User: The target is cytochrome c from Pseudomonadota, and the binder is a 68-residue minibinder.
Target sequence: MRAGWLSASIALLMPTPVLAGTGDVGRQLYEQRCAICHGADLRGTGPLAHKSNPPTIDLTAPPFRRRLATYPGVIVASVVLRPNGDLIPRVLRENNVHIPPHRWTADDLRAVDAYIRGYLRQHR
Starting binder sequence: LKELIKKLKNKTFSILDKEFSKLEKELDKVLSSSDPHSHHSQEKAKAIKSSFKIVTELALIAVDIFNQ
Every structure here is a computed model, and whether a change helps or hurts binding is likewise a computed prediction that no experiment has confirmed. Evaluate L4I, near the start of the binder's helix 1: better binder, worse binder, or equivalent?

Expert: Equivalent, by prediction, so the parent sequence keeps L4. Neither L4 nor I4 makes a steady contact with the target. The change swaps one nonpolar side chain for another of the same size, away from the interface, which probably explains why so little happens.

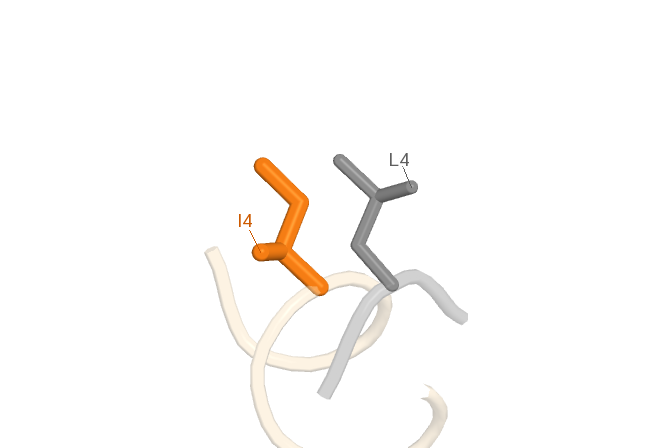
L4I on the binder, with the old side chain in gray and the new one in orange; no target residue (blue) is close enough to be drawn. In every panel, a dashed line is a polar contact in that particular model; only those that persist from model to model count as bonds in the text.

User: Next is F20Y, in the middle of helix 1. I'm worried it might wreck binding. Should I be?

Expert: No, it is predicted to enhance binding by a large margin, and Y20 joins the parent sequence. F20 packs against the target's G73, V74, A77 and R82. Y20 still packs on G73, A77 and R82, adds L81, and its side chain hydrogen-bonds to the backbone of P72 and V74. The likely reason is that tyrosine keeps the aromatic ring while its hydroxyl satisfies polar backbone groups that phenylalanine can't.

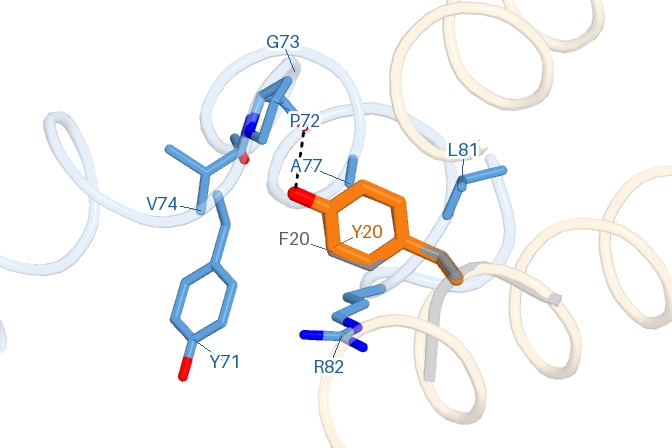
F20Y beside target residues Y71, P72, G73, V74, A77, L81 and R82.

User: Should V63D, in helix 2, be avoided?

Expert: Yes, predicted binding drops sharply, and V63 stays. In the parent sequence, V63 sits among the target's V80, W104, T105 and L109. The D63 candidate has no reliable predicted pose, so its contacts can't be read. A negative charge placed in this largely nonpolar pocket is the probable problem.

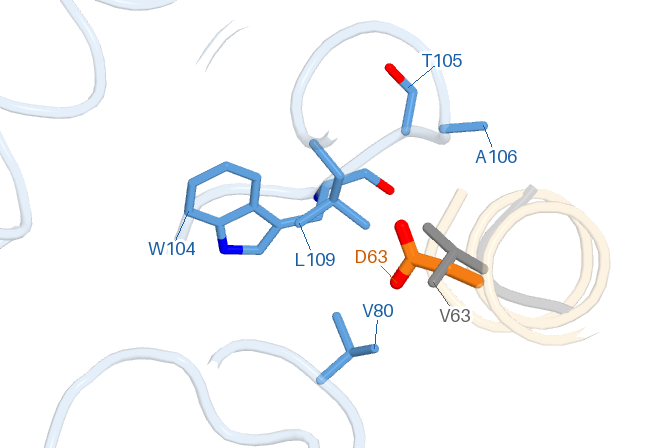
V63D laid onto the earlier design's pose, near target residues V80, W104, T105, A106 and L109.

User: Evaluate E24V, one helical turn after Y20: better binder, worse binder, or equivalent?

Expert: Better binder, by prediction, and V24 is carried forward alongside Y20. This one is surprising on contacts alone. E24 forms salt bridges with the target's R67 and R82 and packs on Y71; V24 keeps only the Y71 packing. Nearby, D17 loses its salt bridge with R82, S21 its hydrogen bond to R82, and Y20 its packing there. Perhaps a nonpolar side chain simply suits the Y71 ring better than a charged one, but the contact list doesn't show why that outweighs the losses.

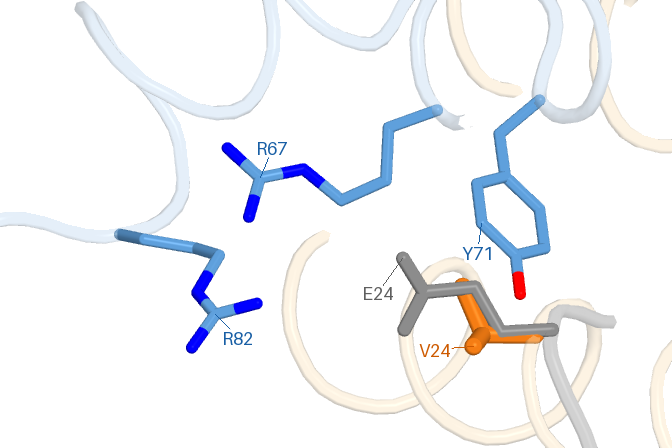
E24V beside target residues R67, Y71 and R82.

User: I'm worried F52M, in helix 2, might wreck binding. Should I be?

Expert: No, it is predicted to leave binding about where it was, and the parent sequence keeps F52. Both F52 and M52 pack on the target's Y71 and P72, and with M52 the binder's K53 also touches P72. Methionine is nonpolar and fairly large, so it can plausibly cover the same surface without an aromatic ring.

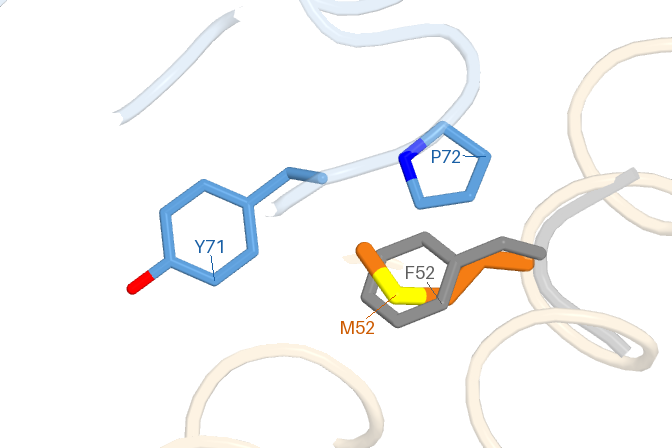
F52M beside target residues Y71 and P72.

User: Should L60G, also in helix 2, be avoided?

Expert: Yes, the model expects much weaker binding, and L60 stays. L60 packs on four target residues: V76, A106, L109 and R110. Glycine has no side chain to fill that space, which probably leaves a hole in the interface. The candidate's predicted pose is too uncertain to say what G60 touches.

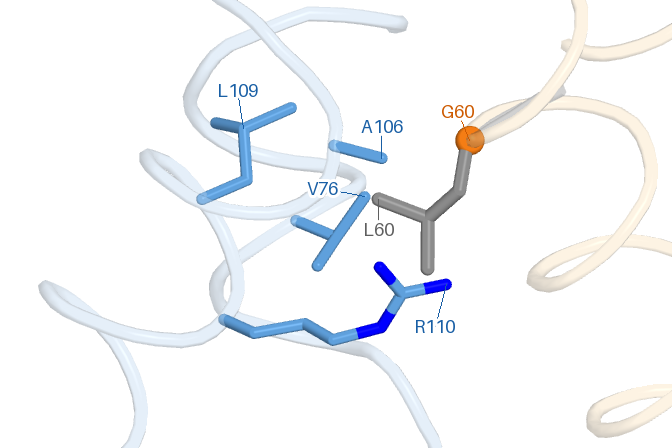
L60G laid onto the earlier design's pose, near target residues V76, A106, L109 and R110.

User: Evaluate S34P, in the loop between the helices: better binder, worse binder, or equivalent?

Expert: Equivalent, as far as the prediction can tell, so S34 remains. Neither S34 nor P34 holds a steady contact with the target. The loop apparently accepts proline here without disturbing the interface.

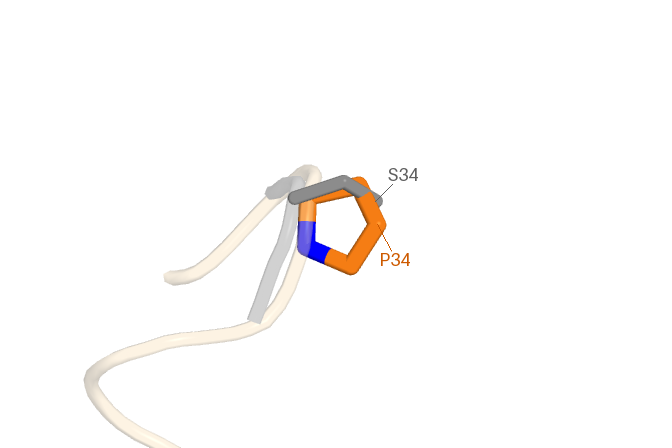
S34P in the binder's loop, with no target residue close enough to be drawn.

User: N67P puts a proline near the end of helix 2. I'm worried it might wreck binding. Should I be?

Expert: Yes, binding is predicted to worsen, though not as drastically as with V63D or L60G. N67 stays. In the parent sequence it only grazes the target's R103 and W104, and P67 grazes R103 alone. That is a small difference in contact. Proline also lacks the backbone NH that other residues offer for hydrogen bonding, which may contribute, but the contacts don't settle it.

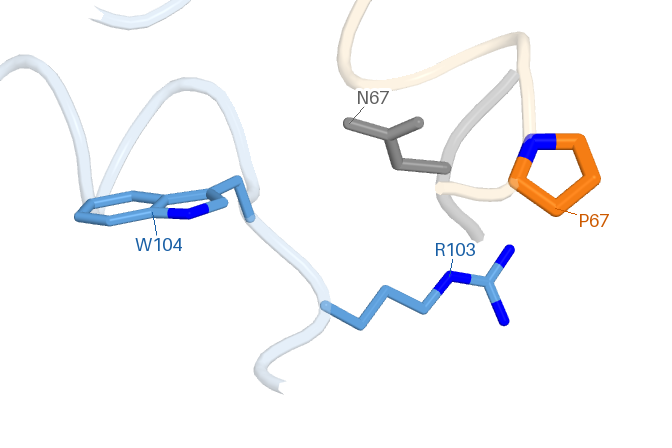
N67P beside target residues R103 and W104.

User: Should Y20L be avoided?

Expert: Yes, predicted binding falls a long way, and Y20 stays. Y20 hydrogen-bonds through its side chain to the backbone of the target's P72 and V74 and packs on G73, A77 and L81. L20 keeps only L81. F52 picks up G73, but D28 loses its packing on Y71 and K49 its packing on P72. Leucine is nonpolar, so it can't replace the hydrogen bonds, and that likely accounts for part of the loss.

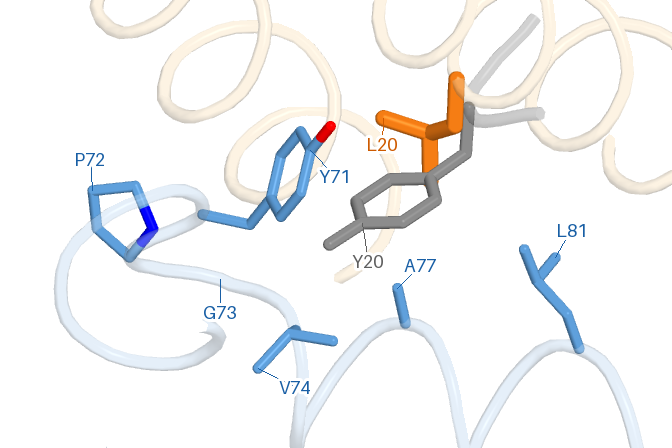
Y20L beside target residues Y71, P72, G73, V74, A77 and L81.

User: Evaluate D64Y, in helix 2: better binder, worse binder, or equivalent?

Expert: Worse binder, by prediction, so D64 is kept. D64 packs on the target's A106, and its side chain hydrogen-bonds to that residue's backbone. Y64 finds no steady contact at all. The bulkier ring probably doesn't fit where the small, charged aspartate does.

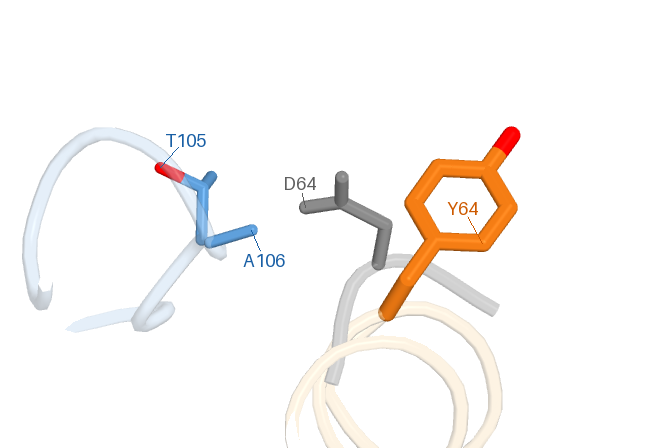
D64Y beside target residues T105 and A106.

User: Back at position 20, Y20Q keeps a polar side chain. I'm worried it might wreck binding. Should I be?

Expert: Yes, a large loss of binding is predicted, and Y20 stays. Glutamine can hydrogen-bond in principle, but it has no aromatic ring to pack on G73, A77 and L81, so polarity alone seems insufficient here. The candidate's pose isn't predicted with confidence, so what Q20 actually contacts is unknown.

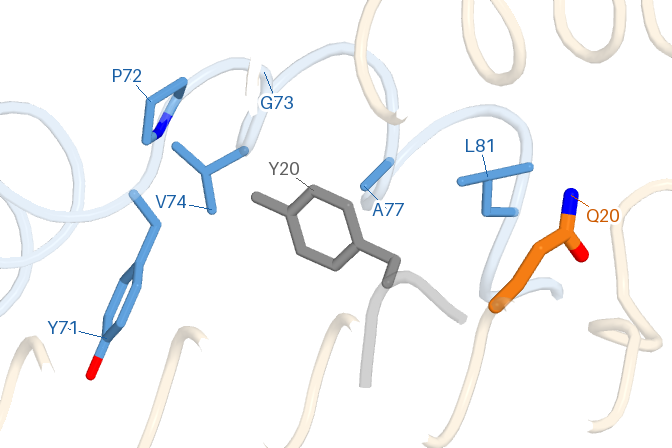
Y20Q laid onto the earlier design's pose, near target residues Y71, P72, G73, V74, A77 and L81.

User: Should L27V, further along helix 1, be avoided?

Expert: Yes, it is predicted to weaken binding greatly, and L27 remains. Both L27 and V27 pack on the target's T70 and Y71, so the direct contacts look alike. The differences lie elsewhere: Y20 loses its hydrogen bond to the backbone of P72, D28 its packing on Y71, and E57 its salt bridge with R110, while K49 gains T70. Valine is smaller, and the interface may shift to close the gap.

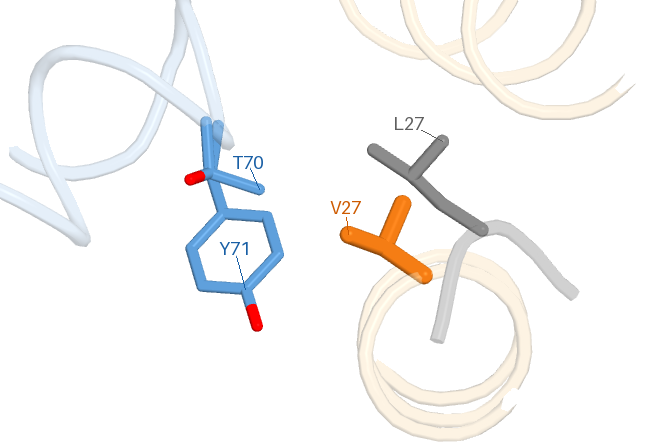
L27V beside target residues T70 and Y71.

User: Evaluate D17Y, in helix 1: better binder, worse binder, or equivalent?

Expert: Equivalent, the prediction says, so the parent sequence keeps D17. D17 packs on the target's L81; Y17 does too and also reaches P83. The extra contact brings no predicted gain, and the contacts don't explain why.

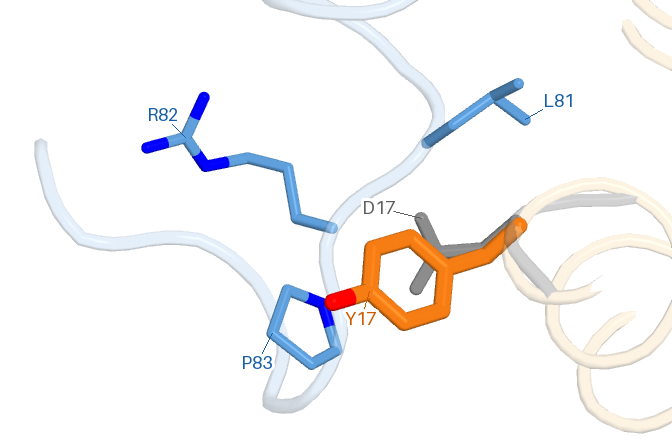
D17Y beside target residues L81, R82 and P83.

User: L60D returns to the position where glycine was tried. I'm worried it might wreck binding. Should I be?

Expert: Yes, predicted binding worsens severely, and L60 stays. Aspartate does have a side chain, but it is charged and shorter than leucine, a poor match for the nonpolar surface of V76, A106 and L109. The nearby R110 evidently doesn't rescue it. Again, the predicted pose is too unsure to read contacts from.

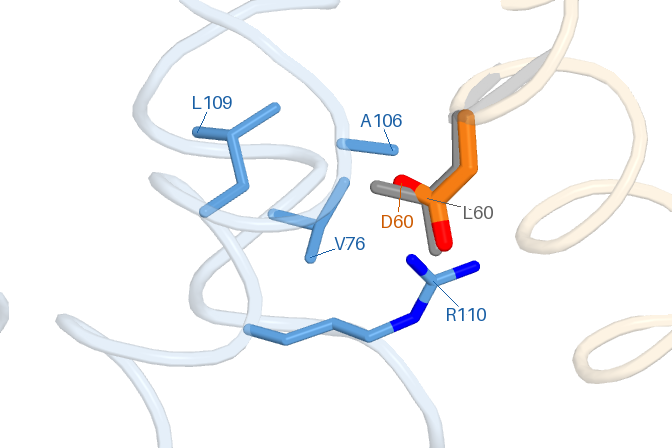
L60D laid onto the earlier design's pose, near target residues V76, A106, L109 and R110.

User: Should F52W be avoided?

Expert: Yes, a steep drop in binding is predicted, and F52 is retained. W52 still packs on the target's Y71 and P72 and adds G73, while K53 gains P72. But Y20 loses its packing on G73 and both hydrogen bonds to the backbone of P72 and V74. Tryptophan's larger side chain probably crowds Y20 out of its place.

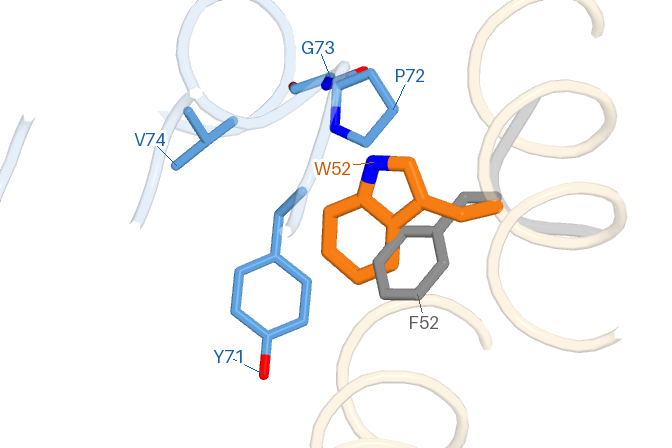
F52W beside target residues Y71, P72, G73 and V74.

User: Evaluate E19I, in helix 1: better binder, worse binder, or equivalent?

Expert: Equivalent, by prediction, and E19 stays. Neither side chain makes a steady target contact, so trading a charge for a nonpolar group here has little at the interface to act on.

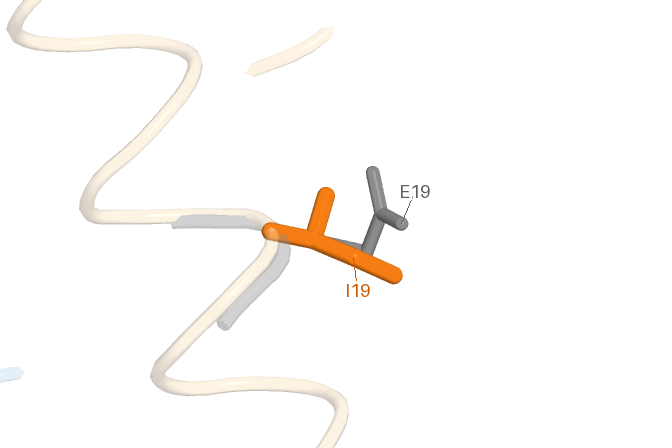
E19I on helix 1, with no target residue close enough to be drawn.

User: E57D, in helix 2, shortens an acidic side chain. I'm worried it might wreck binding. Should I be?

Expert: No, binding is predicted to stay about the same, and the parent sequence keeps E57. E57 forms a salt bridge with the target's R110; D57, one carbon shorter, makes no steady contact. That salt bridge therefore seems to add little to the predicted binding.

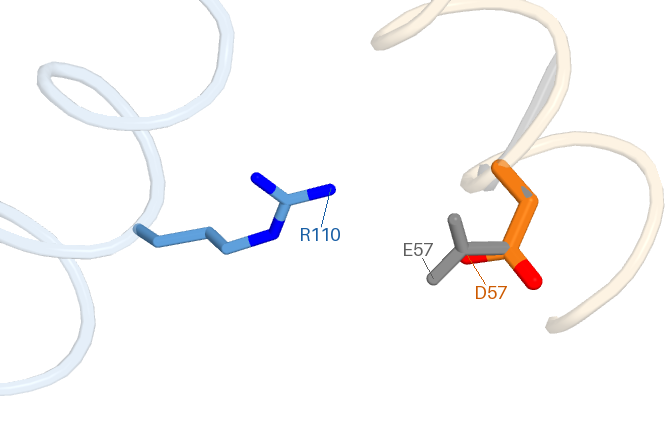
E57D beside target residue R110.

User: Should Y20M be avoided?

Expert: Yes, the predicted loss is large, and Y20 stays. M20 packs only on the target's A77, giving up G73, L81 and the hydrogen bonds to the backbone of P72 and V74. D28 loses its packing on Y71 and K49 its packing on P72, while the backbone of V24 gains a hydrogen bond to Y71. Like leucine, methionine offers nonpolar bulk but no hydroxyl.

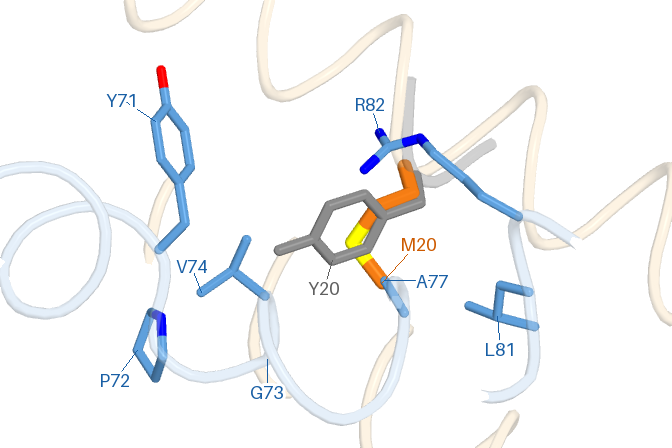
Y20M beside target residues Y71, P72, G73, V74, A77, L81 and R82.

User: Evaluate L31M, near the end of helix 1: better binder, worse binder, or equivalent?

Expert: Equivalent, according to the prediction, so L31 stays. L31 only brushes the target's T70, and M31 has no steady contact. With so little touching to begin with, there is little to lose.

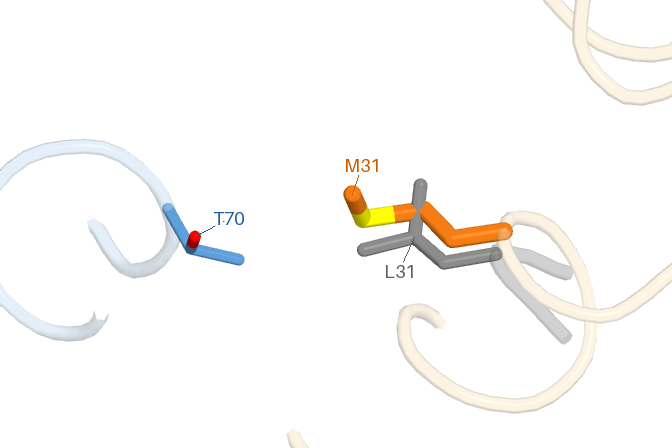
L31M beside target residue T70.

User: Which sequence comes out best, and what does this target want from a binder?

Expert: The best candidate is the starting design with F20Y and E24V, predicted to bind far better than the start.
Final binder sequence: LKELIKKLKNKTFSILDKEYSKLVKELDKVLSSSDPHSHHSQEKAKAIKSSFKIVTELALIAVDIFNQ

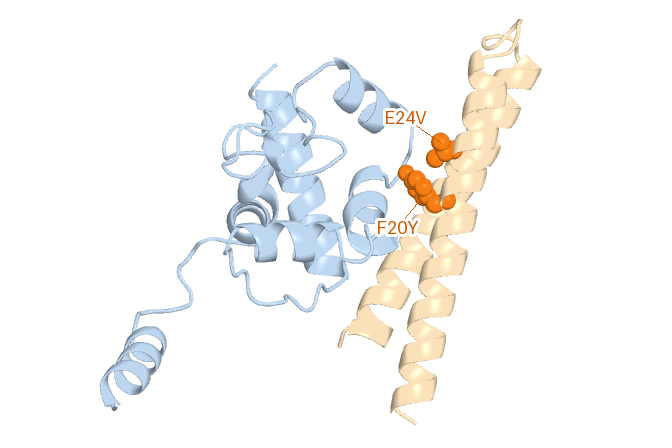
The whole final complex, with the target in pale blue, the binder in pale orange and the changed side chains, Y20 and V24, as orange spheres.

User: What should I take from that for the next design?

Expert: The predictions favor treating position 20 as the centerpiece. It wants an aromatic ring and a hydroxyl together, packed by G73, A77 and L81 and bonded to the backbone of P72 and V74. Phenylalanine, leucine, methionine and glutamine all rank far below tyrosine.

Around it, the target favors nonpolar side chains of the right size. Position 60 wants leucine against V76, A106, L109 and R110; glycine and aspartate both fail there. Position 63 wants a nonpolar residue such as valine near V80, W104, T105 and L109, not aspartate. Position 27 favors leucine over the smaller valine. Position 52 accepts phenylalanine or methionine against Y71 and P72, but tryptophan appears too large. At position 24, valine on Y71 outranks glutamate despite the lost salt bridges, for reasons that remain uncertain.

Polar groups pay off selectively. D64, bonded to the backbone of A106, is better kept than replaced with tyrosine, whereas the salt bridge from E57 to R110 looks dispensable. Position 17 tolerates aspartate or tyrosine. Proline at 67 is best avoided, though the contacts only partly say why. The single changes tried at 4, 19, 31 and 34 made little predicted difference, so those positions offer little leverage on binding.

In short, the predictions favor filling the nonpolar patches snugly, keeping charge out of them, and protecting Y20 from bulkier neighbors.